Q: The target is a head-tail adaptor protein from Bacillota, possibly just one domain of it: MFVANIVPGQGFQEIQIKTKSTAKSDAGRVVNEGYKLTTKTFWGIVAEASQREKEEWKQNQHPITHTVVQYGAGVKAKATDYLVLPDGRRFYVQGVDNAGSLNVSMLYYVEERFDIK

The starting design is a 71-residue minibinder: SISLEKAEKVYNLTMYGIPRMGKMVEAEAAKMDPKEREKVVREFREQAKRDRAKLDKMMEVAKAADAAANQ

The two are predicted to dock like this:
């Protein structure tokens, strides 16, 4: 049985999505403006990834440290987004899974990063 | 189909989250007039009931698939 290694009440958090901002130049070319905080949030729980999950994702050259389970599926993050916790910790989204296609929860495979502004 | 390991993670964490979301919904609803408050809470409880049923079925399917794969 898998059990999340988090303190109750601290584990269920409102998580914010930061995504890359793009714009078009006068020539119509897409220009990357960096990461911006969106108005999108979801409620979820962060858990350390298992050793099996870490190894699997490392072999695909998309290393992870944690998984995030979102309750609900109305607001979705995508790969290359960052998830930002209330305490300021930031997680880069490596992969997204719509848990059995039930639209009840989303599962994110993420890597904690410390160098995002 | 979802693997049993993935299904267990999603099930356990979502089932943990549903009653906690309910507390948040009730707190936000307390800021509304009484008629809207009752509607918001009822709608969440009905959605939570459906969500729990879907999660139970997901676990049933995942367990059956895991058992078949290990024959």
């Amino acid at each position: 049985m898998f059990v999340a290694n988090i303190v109750p009440g601290q584990g269920f958090q409102e998580i914010q999505i930061k995504t890359k901002s793009t714009a078009k130049s006068d020539a119509g070319r897409v220009v990357n403006e960096g990461y911006k905080l969106t108005t999108k949030t979801f409620w979820g729980i962060v858990a350390e990834a298992s050793q099996r999950e870490k190894e699997e994702w490392k072999q695909n050259q998309h290393p992870i440290t944690h998984t995030v389970v979102q309750y609900g599926a109305g607001v979705k993050a995508k790969a290359t987004d960052y998830l930002v916790l209330p305490d300021g910790r930031r997680f880069y989204v490596q992969g997204v899974d719509n848990a059995g296609s039930l639209n009840v929860s989303m599962l994110y495979y993420v890597e904690e990063r410390f160098d995002i502004k | 189909s979802i693997s049993l390991e993935k299904a267990e993670k999603v099930y356990n964490l979502t089932m943990y989250g549903i009653p906690r979301m309910g507390k948040m919904v009730e707190a936000e609803a307390a800021k509304m007039d009484p008629k809207e408050r009752e509607k918001v809470v009822r709608e969440f409880r009905e959605q939570a009931k459906r969500d729990r049923a879907k999660l139970d079925k997901m676990m049933e399917v995942a367990k059956a698939a895991d058992a078949a794969a290990n024959q």

Where do they meet?

A: Everything said here about structure and binding is computed rather than measured. The binder's first helix lies across a largely hydrophobic target face formed by F12, W43, I45, V69 and Y71, with the target's charged R52, E53 and D97 at one end. The second helix reaches target Y71, L102 and V104. Each variant alters the binder and is compared with the current lead, initially the starting design.

Q: What is E28K predicted to do to binding?

A: It impairs predicted binding. Binder E28, in the first helix, has no lasting contact with the target, whereas the lysine forms a salt bridge with target E14. That looks favorable, so the contacts do not explain the decline.

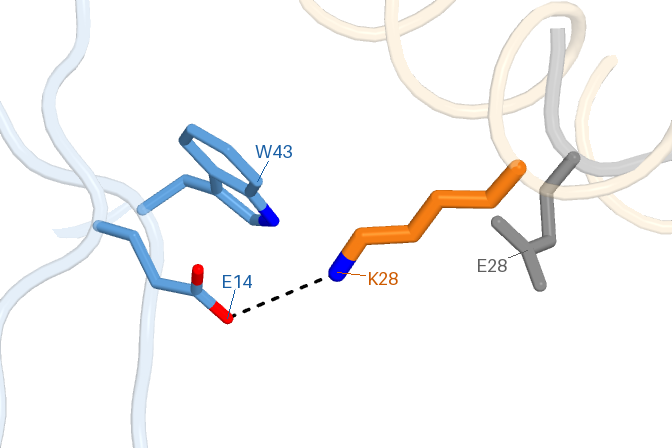
E28K near target E14 and W43, with the old side chain gray, the new one orange and target residues blue. Throughout, dashed lines are the polar contacts of just the one model drawn; some don't hold up in repeat predictions, and the text doesn't count them.

Q: Does K6H+L13P+L55F compromise recognition of the target?

A: Yes, predicted recognition is severely compromised, and no reliable binding arrangement emerges. In the lead, binder K6 pairs with target D97, L13 rests against target I45 and V69, and L55 meets target V104. A helix-breaking proline in the middle of the first helix is a plausible cause, though the other replacements may contribute.

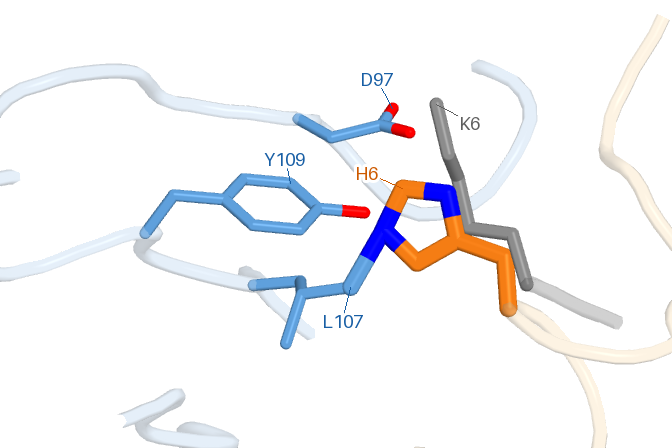
K6H with target D97, L107 and Y109.

Q: Is complex formation expected to be favored or disfavored by K9R+M21V+K54S?

A: Disfavored, in the prediction. Binder R9 keeps the salt bridge to target E53 and the hydrogen bond to T67, but the shorter V21 no longer reaches target W43, and S54 only grazes target L102 and V104. The binder shifts, giving its L13 more contact but breaking the hydrogen bonds from its T14 and D51 to target S105 and Y71.

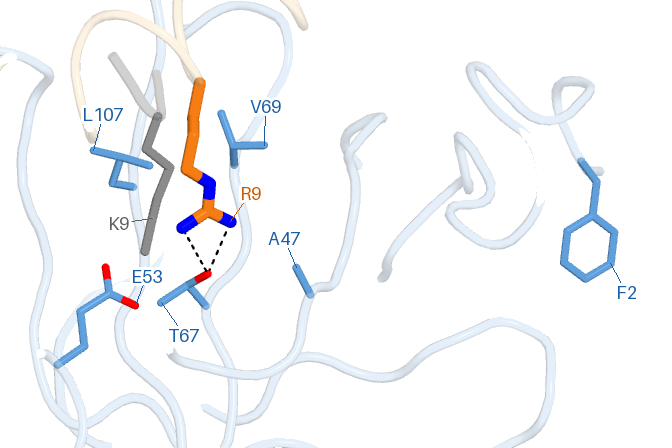
K9R with target E53, T67 and V69.

Q: If we swap in E5I+F44L, does the modelled binder hold on any differently?

A: Yes, it is predicted to lose hold badly, with no dependable placement on the target. Isoleucine cannot reproduce binder E5's salt bridge to target R52, and leucine removes the second-helix aromatic ring that meets target Y71. Either loss could matter.

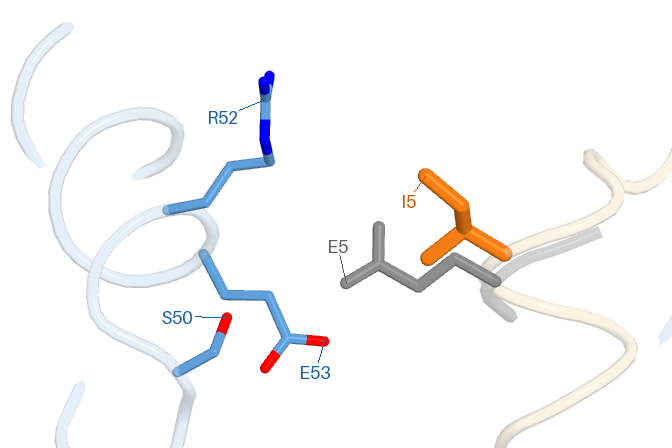
E5I with target S50, R52 and E53.

Q: Does E5A+K9E+L13F weaken or strengthen the predicted association?

A: It greatly weakens it, leaving the modelled complex uncertain. Binder E5 and K9 give up the charges that pair with target R52 and E53, and the new E9 would probably repel E53. Phenylalanine also adds bulk over target I45 and V69. These effects cannot be separated.

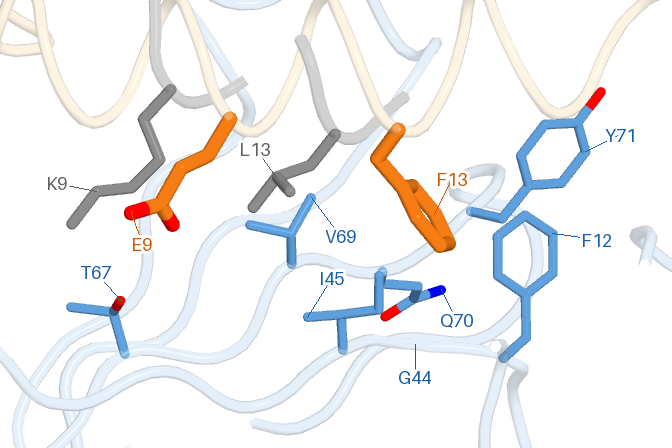
L13F and K9E with target I45, T67, V69 and Y71.

Q: Is K63R an upgrade over the current lead for predicted binding?

A: Yes, it is a predicted upgrade and becomes the current lead. Position 63 lies late in the binder's second helix, where neither residue makes sustained contact with the target. The charge is preserved, and the contacts offer no explanation for the gain.

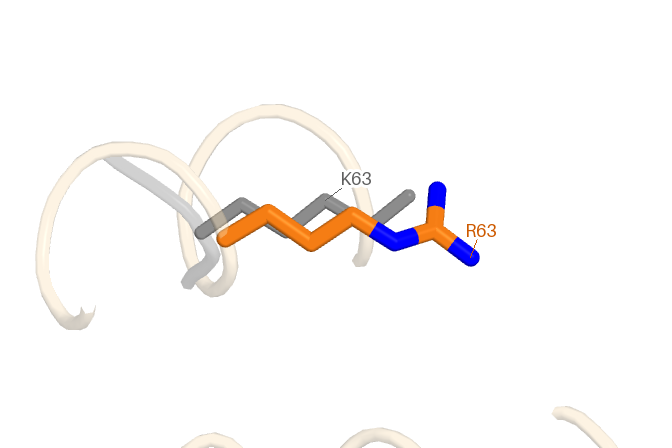
K63R, with no target residue near enough to draw.

Q: Explain what I2L+L13F+I18L does to predicted binding.

A: It sharply impairs predicted binding, and the binder finds no convincing position. Binder I2 normally touches target A99 and G100, L13 covers target I45 and V69, and I18 meets target Y71. All the replacements stay hydrophobic, which suggests that shape matters. L13F again appears in a large decline, though again in company.

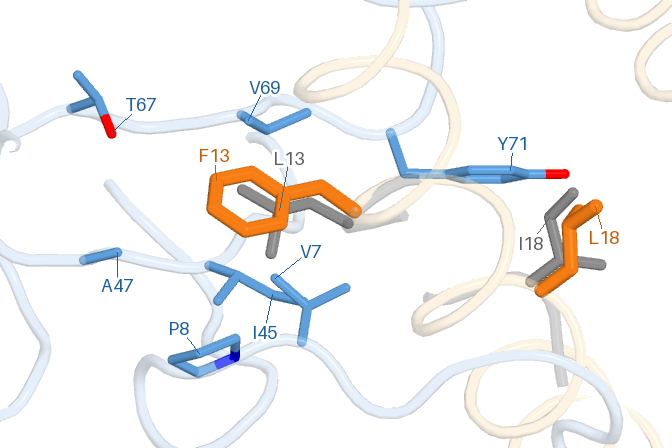
L13F and I18L with target I45, V69 and Y71.

Q: Is M21W expected to compromise recognition?

A: Yes, predicted recognition suffers. Tryptophan meets the same target aromatics as methionine: F12, W43 and Y71. Binder E5 gains a hydrogen bond to target S50, but binder K6 and D51 fit less closely against target D97 and Y71. The rigid ring may nudge the binder where flexible methionine adapts.

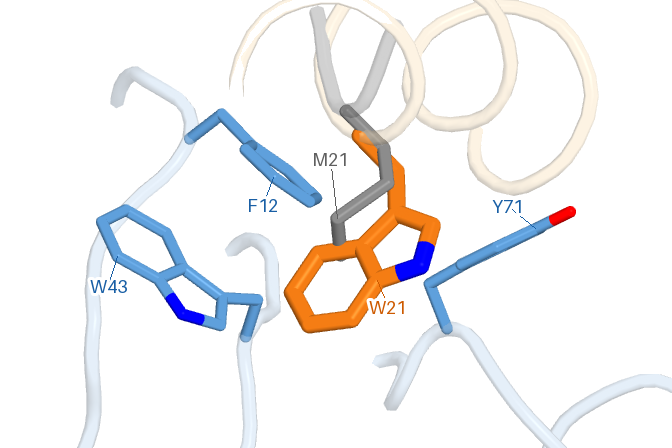
M21W with target F12, W43 and Y71.

Q: Does N12M favor or disfavor complex formation?

A: The prediction is that it disfavors it. Binder N12, in the first helix, brushes target V3, and methionine finds no stable partner. Binder F44 gains contact with target Y71, but binder K6 and K9 lose packing against target D97, L107 and T67, so the cost may be indirect.

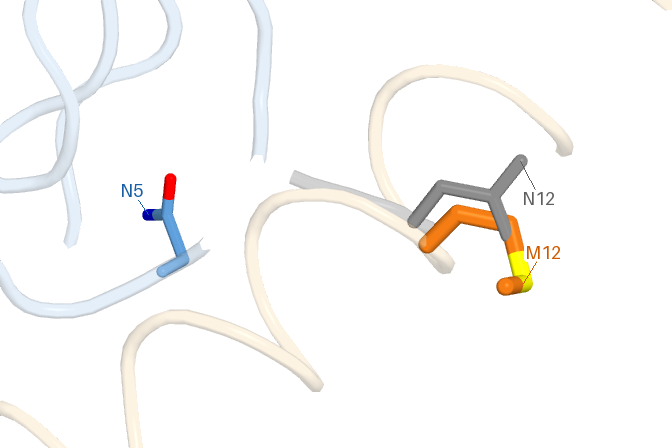
N12M with target N5.

Q: With L13A+G17Q swapped in, is the binder's expected hold any different?

A: Yes, it is predicted to hold on better, and this variant becomes the current lead. Binder G17 hardly reaches target F12. Glutamine lies against target F12, I45 and Y71, and hydrogen-bonds to the backbone of V69 and Y71. One helical turn away, binder A13 keeps target V69 but gives up I45. Binder E5 also gains a hydrogen bond to target S50, while binder V10 leaves target L107.

Alanine may make room for glutamine to fill a gap and satisfy exposed backbone groups, but the gain can only be credited to the pair.

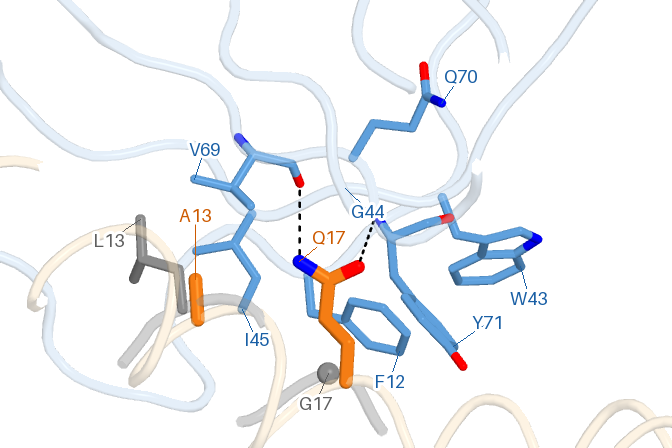
G17Q and L13A with target F12, I45, V69 and Y71.

Q: Is V25T+E28K+D66E predicted to weaken or strengthen the association?

A: It strengthens the predicted association, and all three replacements enter the current lead. Positions 25 and 28 in the first helix and 66 in the second have no persistent target contact before or after. Binder A13, Y16 and K54 gain contact with target I45, F12 and L102, respectively, while binder I2 leaves target A99. Any effect seems indirect. E28K was unfavorable alone in the starting design, so it cannot simply be given the credit.

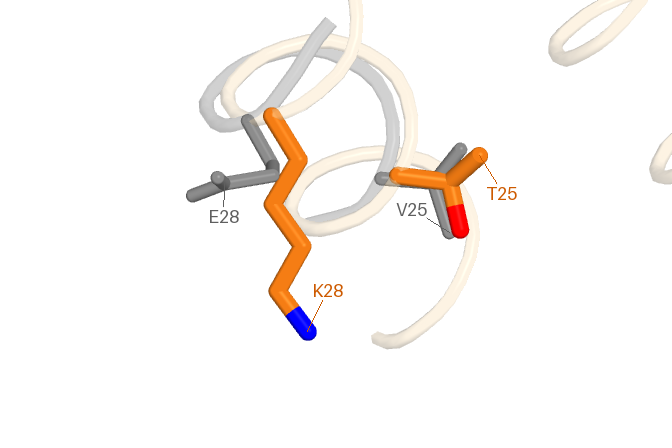
E28K and V25T, with no target residue close enough to show.

Q: Would K6M be an upgrade for predicted binding?

A: No, it is a predicted downgrade. Binder K6 forms a salt bridge with target D97 while lying against L107. Methionine keeps L107 and adds target E53 and Y109, but has no charge. Extra contact apparently cannot replace a positive group between the target's acidic residues.

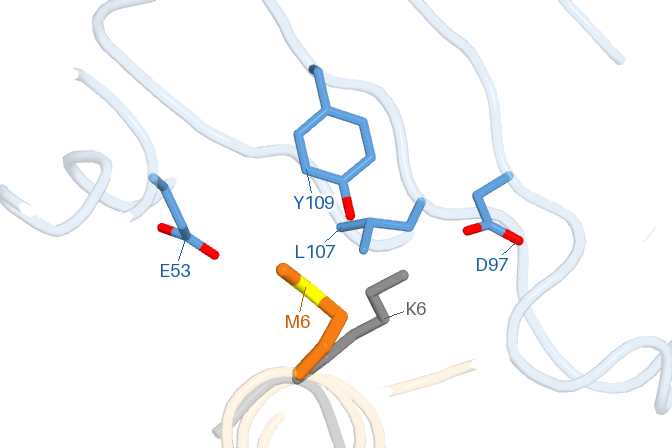
K6M with target E53, D97, L107 and Y109.

Q: What effect does K9F+A13E+Q47R have on modelled binding?

A: It impairs modelled binding severely. Binder F9 touches target A47 and V69 but forfeits lysine's salt bridge to E53 and hydrogen bond to T67. Binder K6 switches from target D97 to E53. Binder E13 puts a charge against hydrophobic target I45 and V69, which is probably costly, while binder R47 merely skims the target around Y71. No single replacement is isolated.

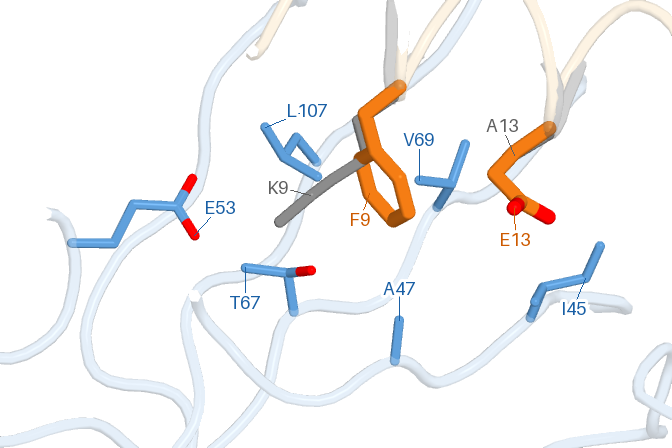
K9F and A13E with target I45, A47, E53, T67 and V69.

Q: Does I2M+E5D+I18V compromise predicted recognition?

A: Yes, predicted recognition declines. Binder M2 trades target G100 for A99, and V18 still meets target Y71. Binder D5 keeps its charge but loses the salt bridge to target R52 and the hydrogen bond to S50, suggesting that reach matters too. Binder K54 also loses packing against target L102.

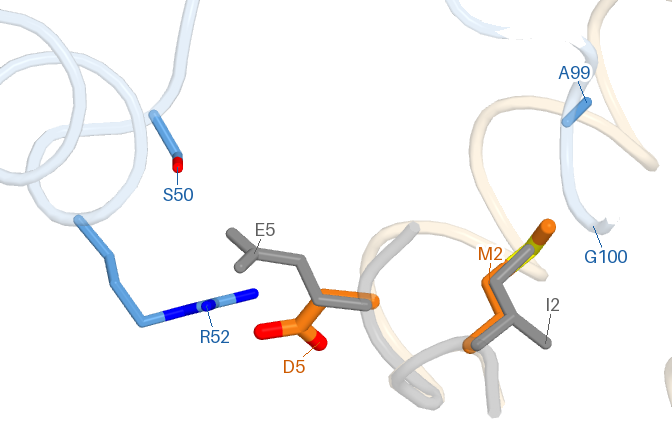
E5D and I2M with target S50, R52, A99 and G100.

Q: Is the complex favored or disfavored by E5V+A48V?

A: It is predicted to be disfavored. Binder V5 abandons target S50 and R52, and position 48 in the second helix only grazes target Y71 either way. Binder I2 regains target A99, but binder F44 slips off target Y71. Losing glutamate's polar links is a likely cost, although A48V may share responsibility.

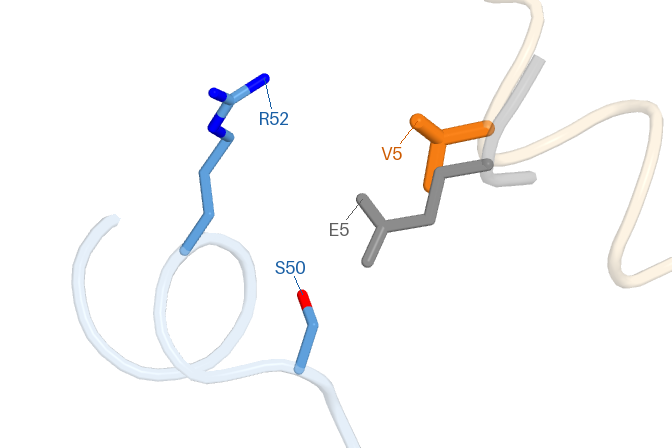
E5V with target S50 and R52.

Q: If we use E5V+Y16M+F44R, does the binder hold on differently?

A: Yes, its predicted hold is far poorer. Position 5 again loses its polar partners. Binder Y16 spans target P8, F12 and I45, whereas methionine retains only I45. Binder R44 stays against target Y71 and adds a hydrogen bond, but binder K54 lets go of target L102. The reduced coverage at position 16 may compound the loss at position 5.

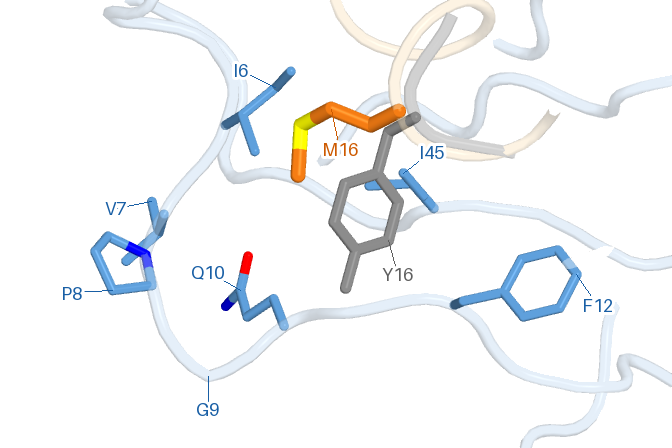
Y16M with target P8, F12 and I45.

Q: Does I2Q+S3Y weaken or strengthen the computed association?

A: It weakens the computed association by a wide margin. In the binder's opening loop, Q2 meets target R52 instead of G100, and Y3 loses serine's faint contact with R52. Binder Y16 and K54 also lose packing against target F12 and L102. The loop may help seat the helices, but these contacts do not fully explain so large a drop.

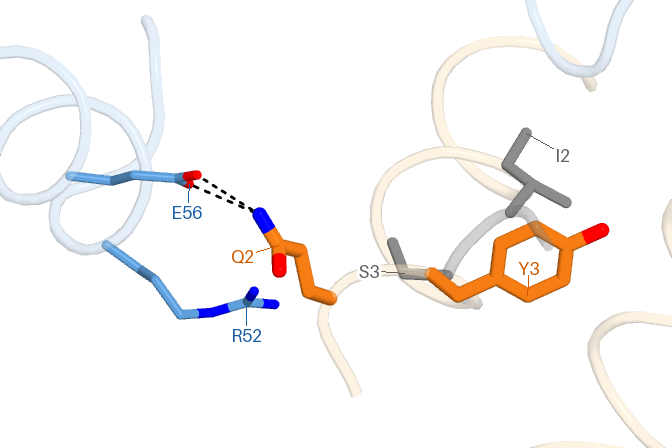
I2Q and S3Y with target R52 and E56, the old binder laid onto the new pose.

Q: Which design comes out best overall?

A: The one carrying L13A+G17Q+V25T+E28K+K63R+D66E. Its predicted binding is far better than the starting design's, and its interface is modelled with confidence. Its sequence is: SISLEKAEKVYNATMYQIPRMGKMTEAKAAKMDPKEREKVVREFREQAKRDRAKLDKMMEVARAAEAAANQ

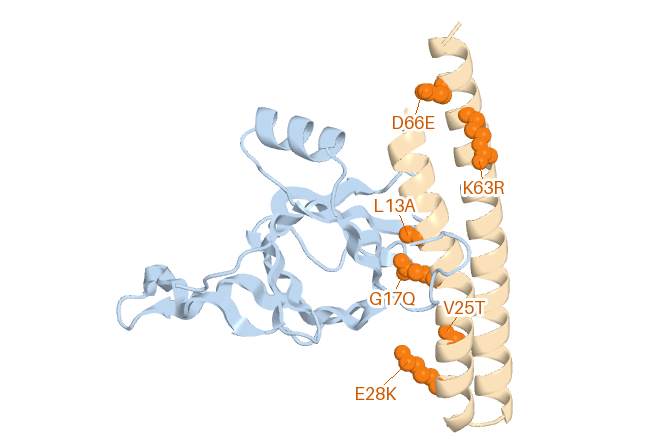
The final complex, with the target pale blue, the binder pale orange and side chains that differ from the start as orange spheres.

Q: What does this target want from a binder?

A: At the charged end, the predictions favor glutamate at binder position 5 for target S50 and R52, lysine at 6 for D97, and lysine at 9 for E53 and T67. In the middle, they favor a small residue at 13 paired with glutamine at 17, which reaches the target's backbone at V69 and Y71.

Around that core, the favored design has binder Y16 over target P8, F12 and I45, and flexible M21 and M24 against target F12 and W43. Binder T14 and D51 hydrogen-bond to target S105 and Y71, and binder I18 and F44 flank Y71. Binder K54, L55 and M58 cover the target's L102 and V104 loop, though they are little tested.

The predictions argue against removing the charge at 6, tryptophan at 21 and methionine at 12. With less certainty, since these came in combinations, they discourage shortening or neutralizing 5, losing the positive charge at 9, putting proline, an aromatic ring or an acid at 13, and placing polar or bulky residues at 2 and 3, respectively. An added salt bridge or extra contact does not by itself ensure better predicted binding.